The target was the STAS-like domain-containing protein from Burkholderia: MVIRALDLVAQCYSNADGQKVYEAIVRLLSKGEPVVVSFDGVDAVPSSFVNSAFIALLEKFPFDRVKQLLSFRQTTPQINEMIRSRFAFEAERRARSH

The starting binder was a nanobody (VHH), numbered here sequentially along its chain: QVQLQESGGGLVQPGGSLRLSCAASGSISSSSHAGWYRQAPGKQREPVAISQPFGITNYAEPVKGRFTISRDNAQNKVYLQMNSLKPEDTAVYYCWLVRDGDRELSWGQGTQVTVSS

The two are predicted to dock like this:
Amino acid sequence: MVIRALDLVAQCYSNADGQKVYEAIVRLLSKGEPVVVSFDGVDAVPSSFVNSAFIALLEKFPFDRVKQLLSFRQTTPQINEMIRSRFAFEAERRARSH
Amino acid sequence: QVQLQESGGGLVQPGGSLRLSCAASGSISSSSHAGWYRQAPGKQREPVAISQPFGITNYAEPVKGRFTISRDNAQNKVYLQMNSLKPEDTAVYYCWLVRDGDRELSWGQGTQVTVSS
């Protein structure tokens, strides 16, 4: 499934914006379906959006599963780095804390 | 919408190797996403490997170190090299592709892989 973020939210900014994107993704990942999120029209995203949209998936799915099912297109360097750094931080934190 | 055709499946002994190929009817670029899924009898379809833009790859835990996804954009092909095959790898393998601008994923018809003595 291809999901364009701006089809779901007016902007990719708040925790609430991210939660709407999360709710669309989590249903598809539960079915084992690949999801490509498009950031067409979005220049940057803050950590609040990334945390609620994508990092929250790790509460329901193993990191390996998320990496297999979830990918992104039409991103900017800022969006790529924000997503990468938030997942890297969370993976390191989970590896330390049991 | 691009059409996909898998090939390279077959019967192989445990410990053997197979290389699956997925031919696309349209162009594949560095911005394309591609992957492989499999479905064993009586089970749900599950992801195996994904090839993301810029050479990023990811693998399901049961196949890490044994399977390698690759692609040849010049020939419009996606590959899955499967080594050290186990009976648990027996399934129909499907490729999928989404190109820049596509609104939907494209799926192949599948190729059977059987790992048995």

All structures and changes in binding were predicted by computation, and none was checked by measurement.

## Step 1: S32D and R103E

S32D in CDR1 and R103E in CDR3 placed acidic side chains in two binder loops. The starting design had no reliable pose on the target, so the old residues' contacts were unknown. The variant ranked lower than the start, which remained the running best. It had no trustworthy pose either, leaving the decline unexplained.

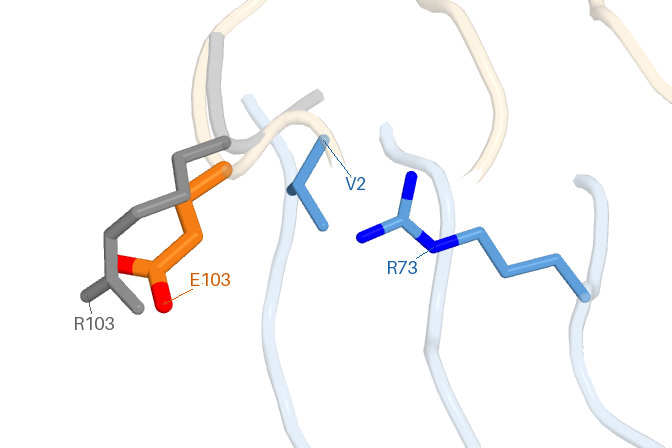
R103E is shown near target V2 and R73, with the old side chain gray, the new one orange and target residues blue. The close-ups each come from a single predicted structure, whose polar contacts are dashed; only those that persist from model to model count as bonds in the text.

## Step 2: R99I

R99I exchanged a CDR3 arginine, whose partners were unknown, for a branched hydrocarbon side chain. The predicted effect was negative, and arginine stayed. Neither complex was modelled with enough certainty to suggest why.

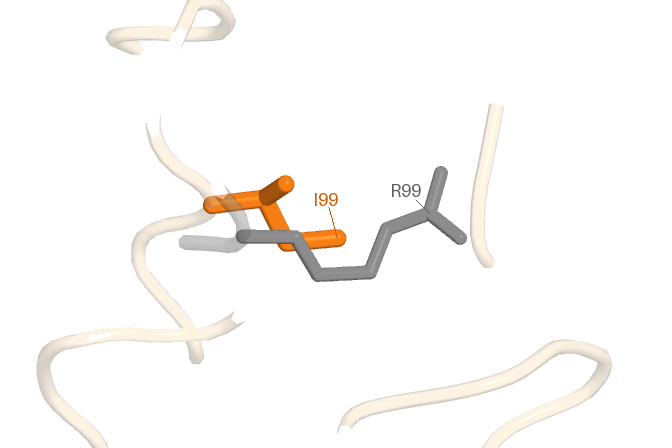
R99I is shown with the old binder laid onto the new pose and no target residue near enough to draw.

## Step 3: N58S

N58S shortened a polar CDR2 residue for which no contacts could be assigned. This design scored below the running best and was set aside. Its placement on the target was also uncertain and offered no explanation.

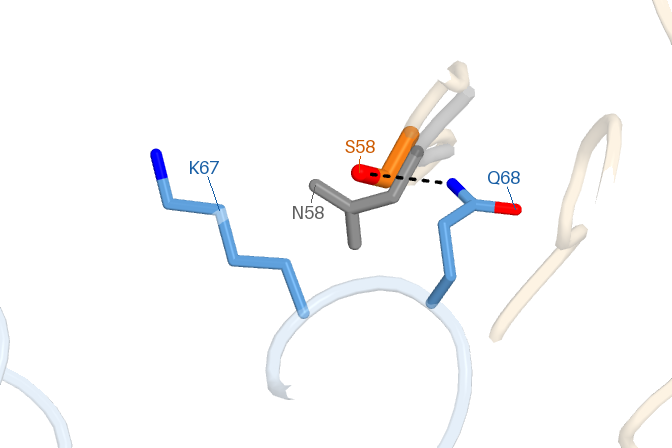
N58S is shown beside target K67 and Q68.

## Step 4: Y59Q

Y59Q replaced a CDR2 tyrosine, again without known partners, with a slimmer, flexible amide. The mutation was predicted to improve binding, and the variant became the running best. The binder now had a credible pose, in which Q59 only grazed target D64 and Q68. Such marginal contact hardly explained the gain, though removing the ring may have helped the loop settle against this helical patch.

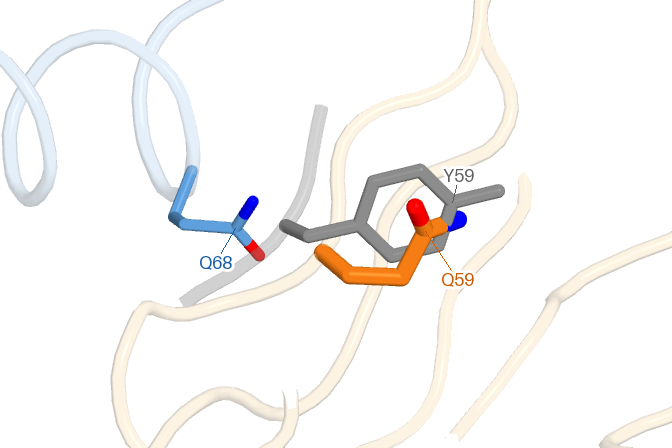
Y59Q is shown next to target Q68.

## Step 5: H33I

H33I altered a CDR1 histidine that lay against target V36 and R73 and formed hydrogen bonds to S71 and the backbone of F72. The variant ranked higher and was carried forward.

I33 gave up those hydrogen bonds and rested on target V36 and S71, while binder Q52 gained a hydrogen bond to S71. A nonpolar side chain probably suited the strand surface around V36, with the serine finding a polar partner elsewhere. Buried polar groups must shed water, so their hydrogen bonds do not always bring a net benefit.

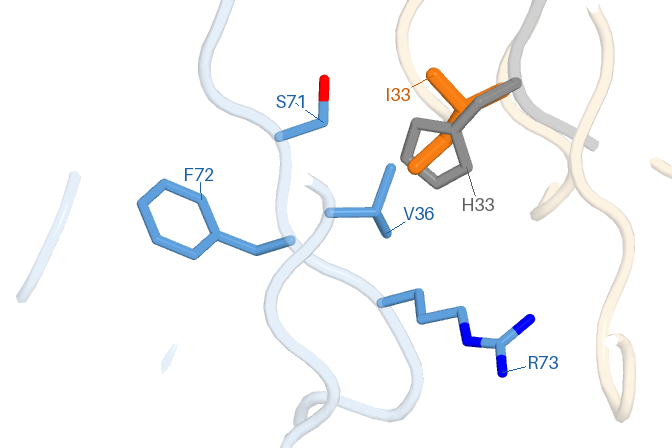
H33I is shown with target V36, S71, F72 and R73.

## Step 6: I50F

I50F introduced an aromatic ring in CDR2, where isoleucine had packed against target Q68. The predicted effect was strongly negative, so I50 was retained. The variant could no longer be placed reliably on the target. The space beside the helix bearing Q68 may have been too tight for a larger, rigid side chain.

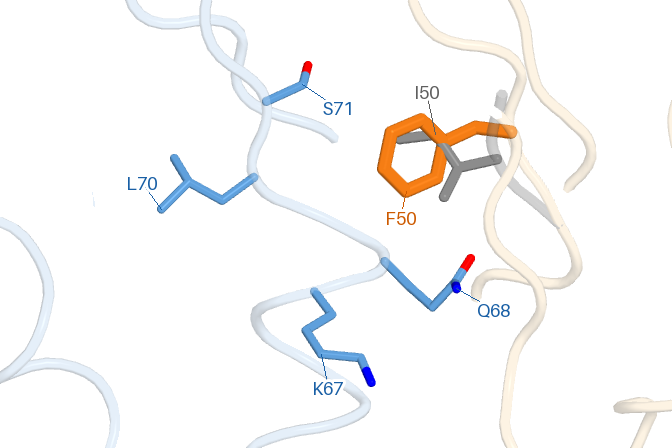
I50F is shown among target K67, Q68, L70 and S71.

## Step 7: L105M

L105M put a flexible, unbranched side chain in place of a CDR3 leucine resting on target M1 and P34. The variant scored about level with the running best, and leucine stayed. Methionine kept the same partners, and binder V98 gained contact with target V2 and R73. The site seemed to accept either hydrophobic residue, and the extra contacts brought no evident advantage.

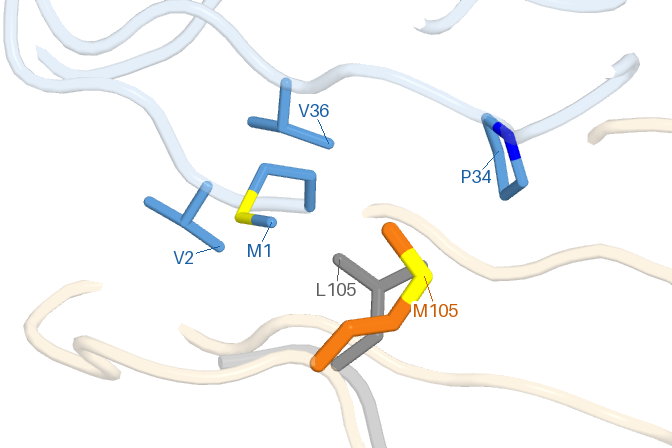
L105M is shown with target M1, V2, P34 and V36.

## Step 8: V98L and R103W

V98L and R103W were made together in CDR3. The valine had contacted target V36, whereas the arginine had only brushed V2. The pair was predicted to improve binding, and both mutations entered the running best.

L98 reached target V2, V36 and R73, and W103 spread over V2, R4, S38 and Q74. Broader coverage of the strands was the likely benefit, since valines and the hydrocarbon stems of arginines both offer nonpolar surface. The share due to each mutation could not be separated.

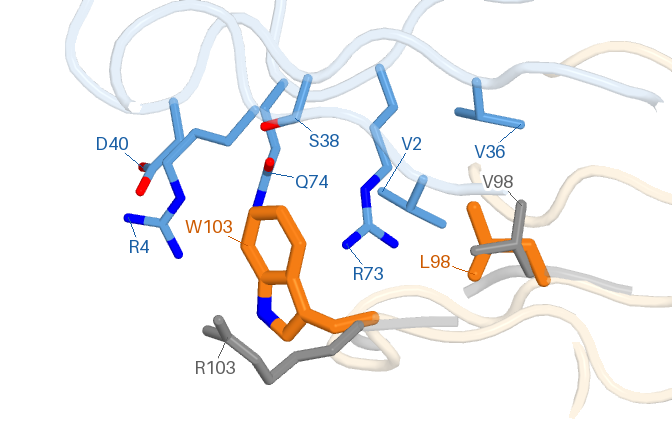
V98L and R103W are shown with target V2, R4, V36, S38, R73 and Q74.

## Step 9: I33V and G101S

I33V trimmed the CDR1 residue lying on target V36 and S71, and G101S added a side chain to a CDR3 glycine at the fringe of target R73. The design ranked far lower and was discarded. No dependable pose remained. Valine may have left a gap, or serine may have restricted a loop shape available to glycine, but neither was tested alone.

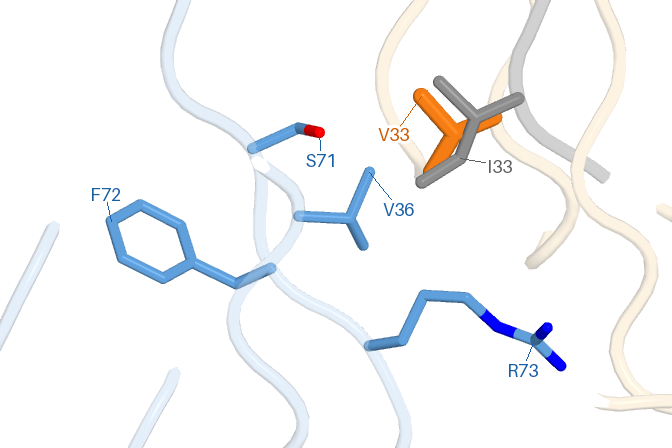
I33V is shown against target V36, S71, F72 and R73.

## Step 10: D102E

D102E lengthened an acidic CDR3 residue whose backbone formed a hydrogen bond with target R73. The predicted effect was about neutral, and D102 was kept. Glutamate preserved that bond, as might be expected of an interaction made by the main chain.

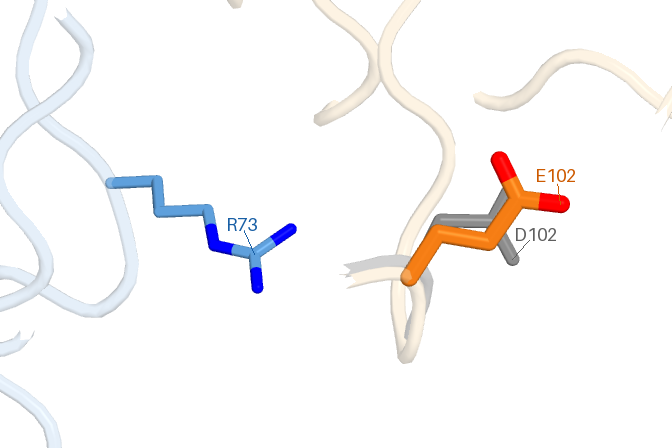
D102E is shown beside target R73.

## Step 11: I33L

I33L moved the branch point of the CDR1 side chain seated on target V36 and S71. This variant scored below the running best, which kept isoleucine. Leucine made only glancing contact with the same residues. Because the two side chains are isomers of similar hydrophobicity, the result suggested that shape mattered here.

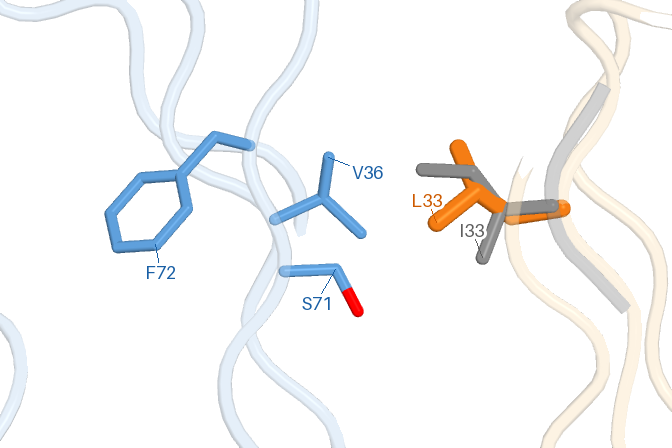
I33L is shown with target V36, S71 and F72.

## Step 12: Q59Y and W103D

Q59Y restored the original CDR2 tyrosine where glutamine skimmed target Q68. Alongside it, W103D replaced the CDR3 ring covering target V2, R4, S38 and Q74. Together they were predicted to impair binding, and neither was adopted.

D103 formed a salt bridge with target R73, but the tryptophan's packing was gone. Y59 remained at the edge of target Q68, while binder A60 lost its contact with that residue. The new charge pair apparently failed to offset these losses. Tyrosine had already fared worse than glutamine in step 4, so the decline could not be assigned to W103D alone.

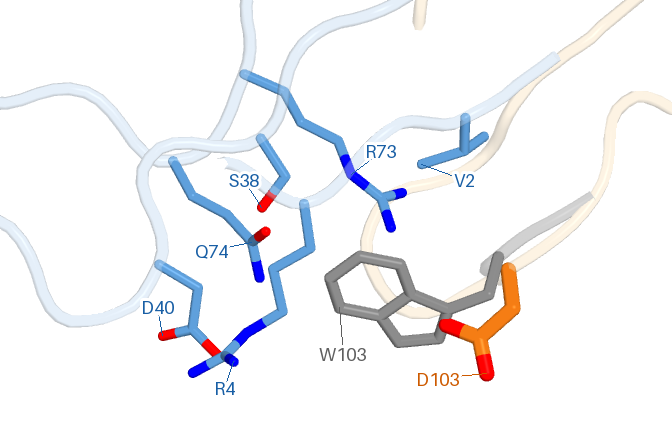
W103D is shown with target V2, R4, S38, D40, R73 and Q74.

## Step 13: Q52N and N58D

In CDR2, Q52N shortened the residue hydrogen-bonded to target S71, and N58D put a charge on one whose backbone bonded to target Q68. The variant scored far below the running best and was dropped. It had no convincing pose. Asparagine may have fallen short of S71, or aspartate may have been costly to bury near target D64, and the paired test could not distinguish these possibilities.

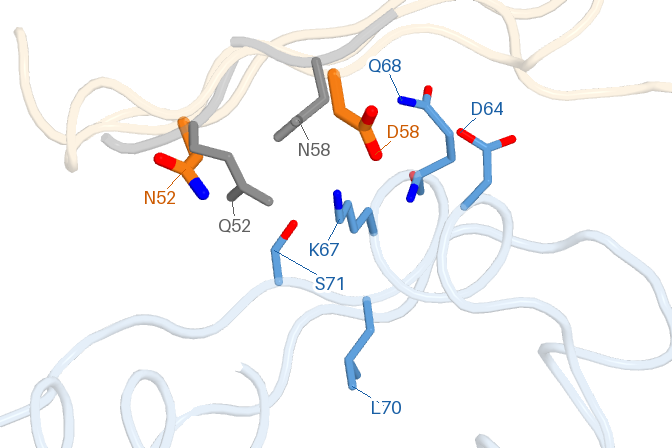
Q52N and N58D are laid onto the earlier design's pose, with target D64, K67, Q68, L70 and S71.

## Step 14: R99V and E104D

R99V and E104D shortened two CDR3 side chains. R99 had bonded through its backbone to target R73, and E104 had lightly touched target V2. The predicted effect was sharply negative, leaving the running best unchanged. The binder's placement became uncertain, and the old contacts did not explain why. A change in loop conformation from either mutation was possible.

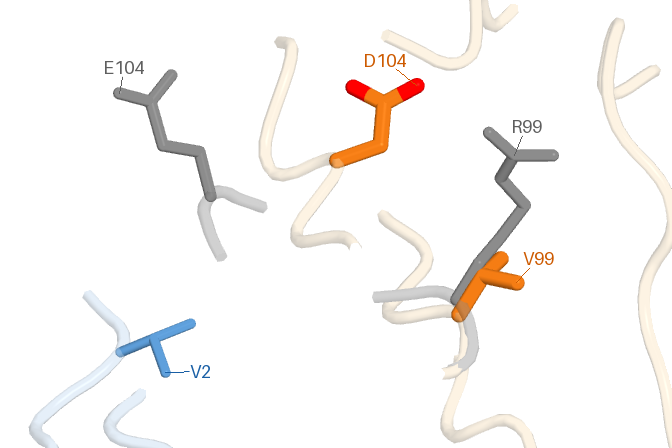
R99V and E104D are laid onto the earlier design's pose, near target V2.

## Step 15: Q52H

Q52H substituted an imidazole ring for the CDR2 amide that formed a hydrogen bond with target S71. The design ranked higher and became the running best.

H52 kept the bond to S71, packed against that serine and added a hydrogen bond to the backbone of target K67. Binder N58 also gained a hydrogen bond to target Q68. Histidine can both donate and accept hydrogen bonds, and its rigid ring probably suited the span between the target's helix and strand.

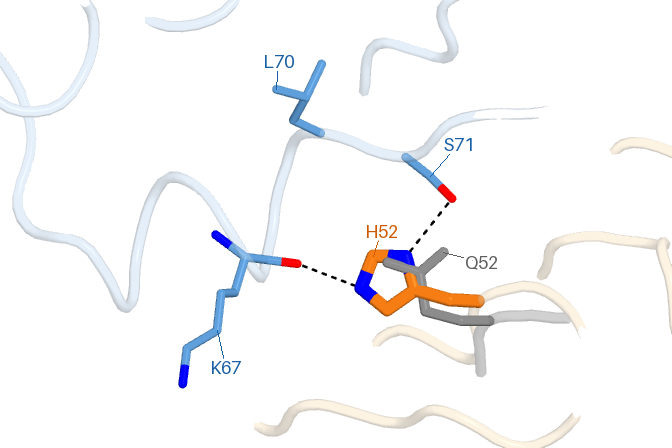
Q52H is shown with target K67, L70 and S71.

## Step 16: I33Y

I33Y brought a phenol ring to the CDR1 position that contacted target V36 and S71. It was predicted to impair binding severely and was rejected. The complex could not be modelled with confidence. Tyrosine was probably too bulky for a site that had distinguished even leucine from isoleucine.

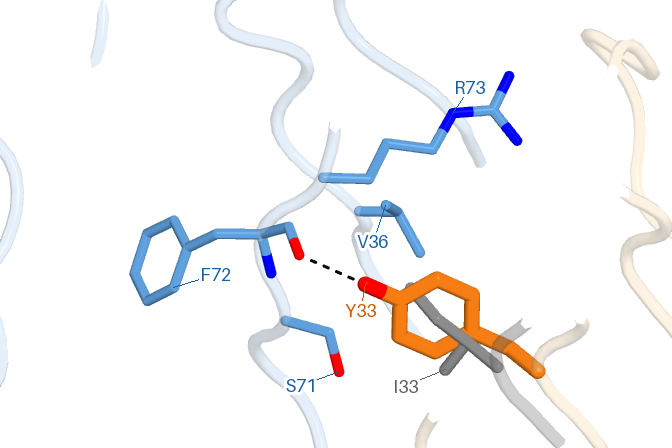
I33Y is shown near target V36, S71, F72 and R73.

## Step 17: L98F

L98F enlarged the CDR3 side chain nestled among target V2, V36 and R73. The variant ranked far lower, and L98 stayed. No reliable pose was found. Valine and leucine had both been accommodated here, which suggested that a broad, flat ring exceeded the available room.

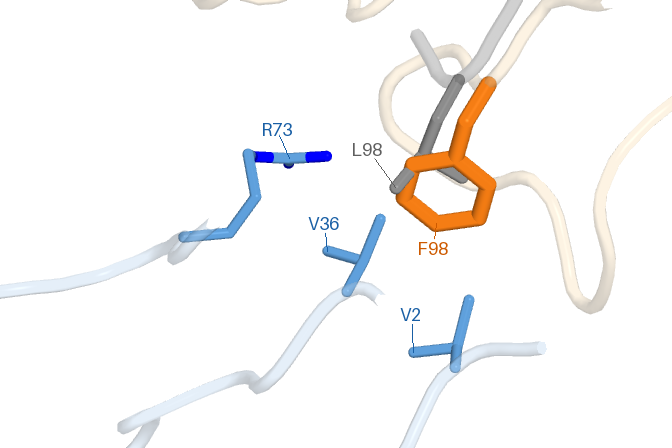
L98F is shown among target V2, V36 and R73.

## Step 18: I33H and D100E

I33H returned histidine to the CDR1 site on target V36 and S71, while D100E extended a CDR3 residue in slight contact with target R73. The pair scored far below the running best and was not kept.

H33 touched V36 and recovered its hydrogen bonds to target S71 and the F72 backbone, but binder H52 lost its bonds to S71 and the K67 backbone. E100 remained peripheral to R73. The histidines may have competed for the serine, consistent with step 5, although a contribution from D100E could not be excluded.

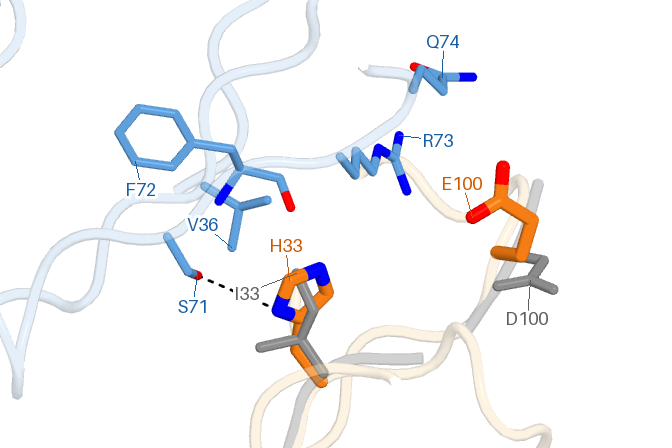
I33H and D100E are shown with target V36, S71, F72, R73 and Q74.

## The resulting design

The overall best design came from step 15. It carried H33I, Q52H, Y59Q, V98L and R103W, ranked far higher than the start and had a confidently predicted interface.

Its sequence was: QVQLQESGGGLVQPGGSLRLSCAASGSISSSSIAGWYRQAPGKQREPVAISHPFGITNQAEPVKGRFTISRDNAQNKVYLQMNSLKPEDTAVYYCWLLRDGDWELSWGQGTQVTVSS

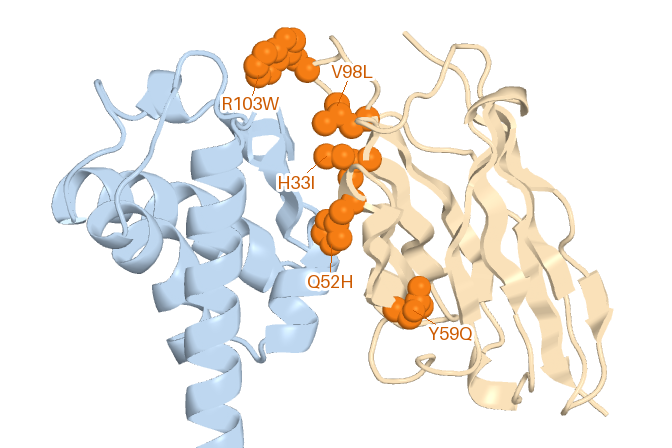
The whole final complex is shown with the target pale blue, the binder pale orange and side chains that differ from the start as orange spheres.

## What the predictions favored

On the target's strands, the predictions favored closely fitted hydrophobic side chains. Binder I33 lay on V36 and S71, while L98 and W103, introduced as a pair, covered V2, R4, V36, S38 and R73 between them. Nearby, binder Y37, W96, L105 and W107 gathered around target P34, with methionine an acceptable alternative at 105. The backbones of binder R99 and D102 held target R73 through hydrogen bonds.

Toward the helical patch, the favored chemistry was more polar. Histidine at binder position 52 linked target S71 to the K67 backbone. Target Q68 made hydrogen bonds with binder N58 and the A49 backbone and packed against I50 and A60, while binder K64 formed a salt bridge with target D64. Glutamine was preferred to tyrosine at binder position 59 despite making little contact.

The predictions argued against phenylalanine at binder positions 50 and 98, and against leucine, tyrosine or histidine at 33. Variants that replaced N58 or R99, or put an acid at 103, also ranked lower, though most carried a second mutation. Overall, they favored aliphatic side chains of matching shape at 33, 50 and 98, a broad ring at 103, and a polar partner for target S71 supplied from position 52.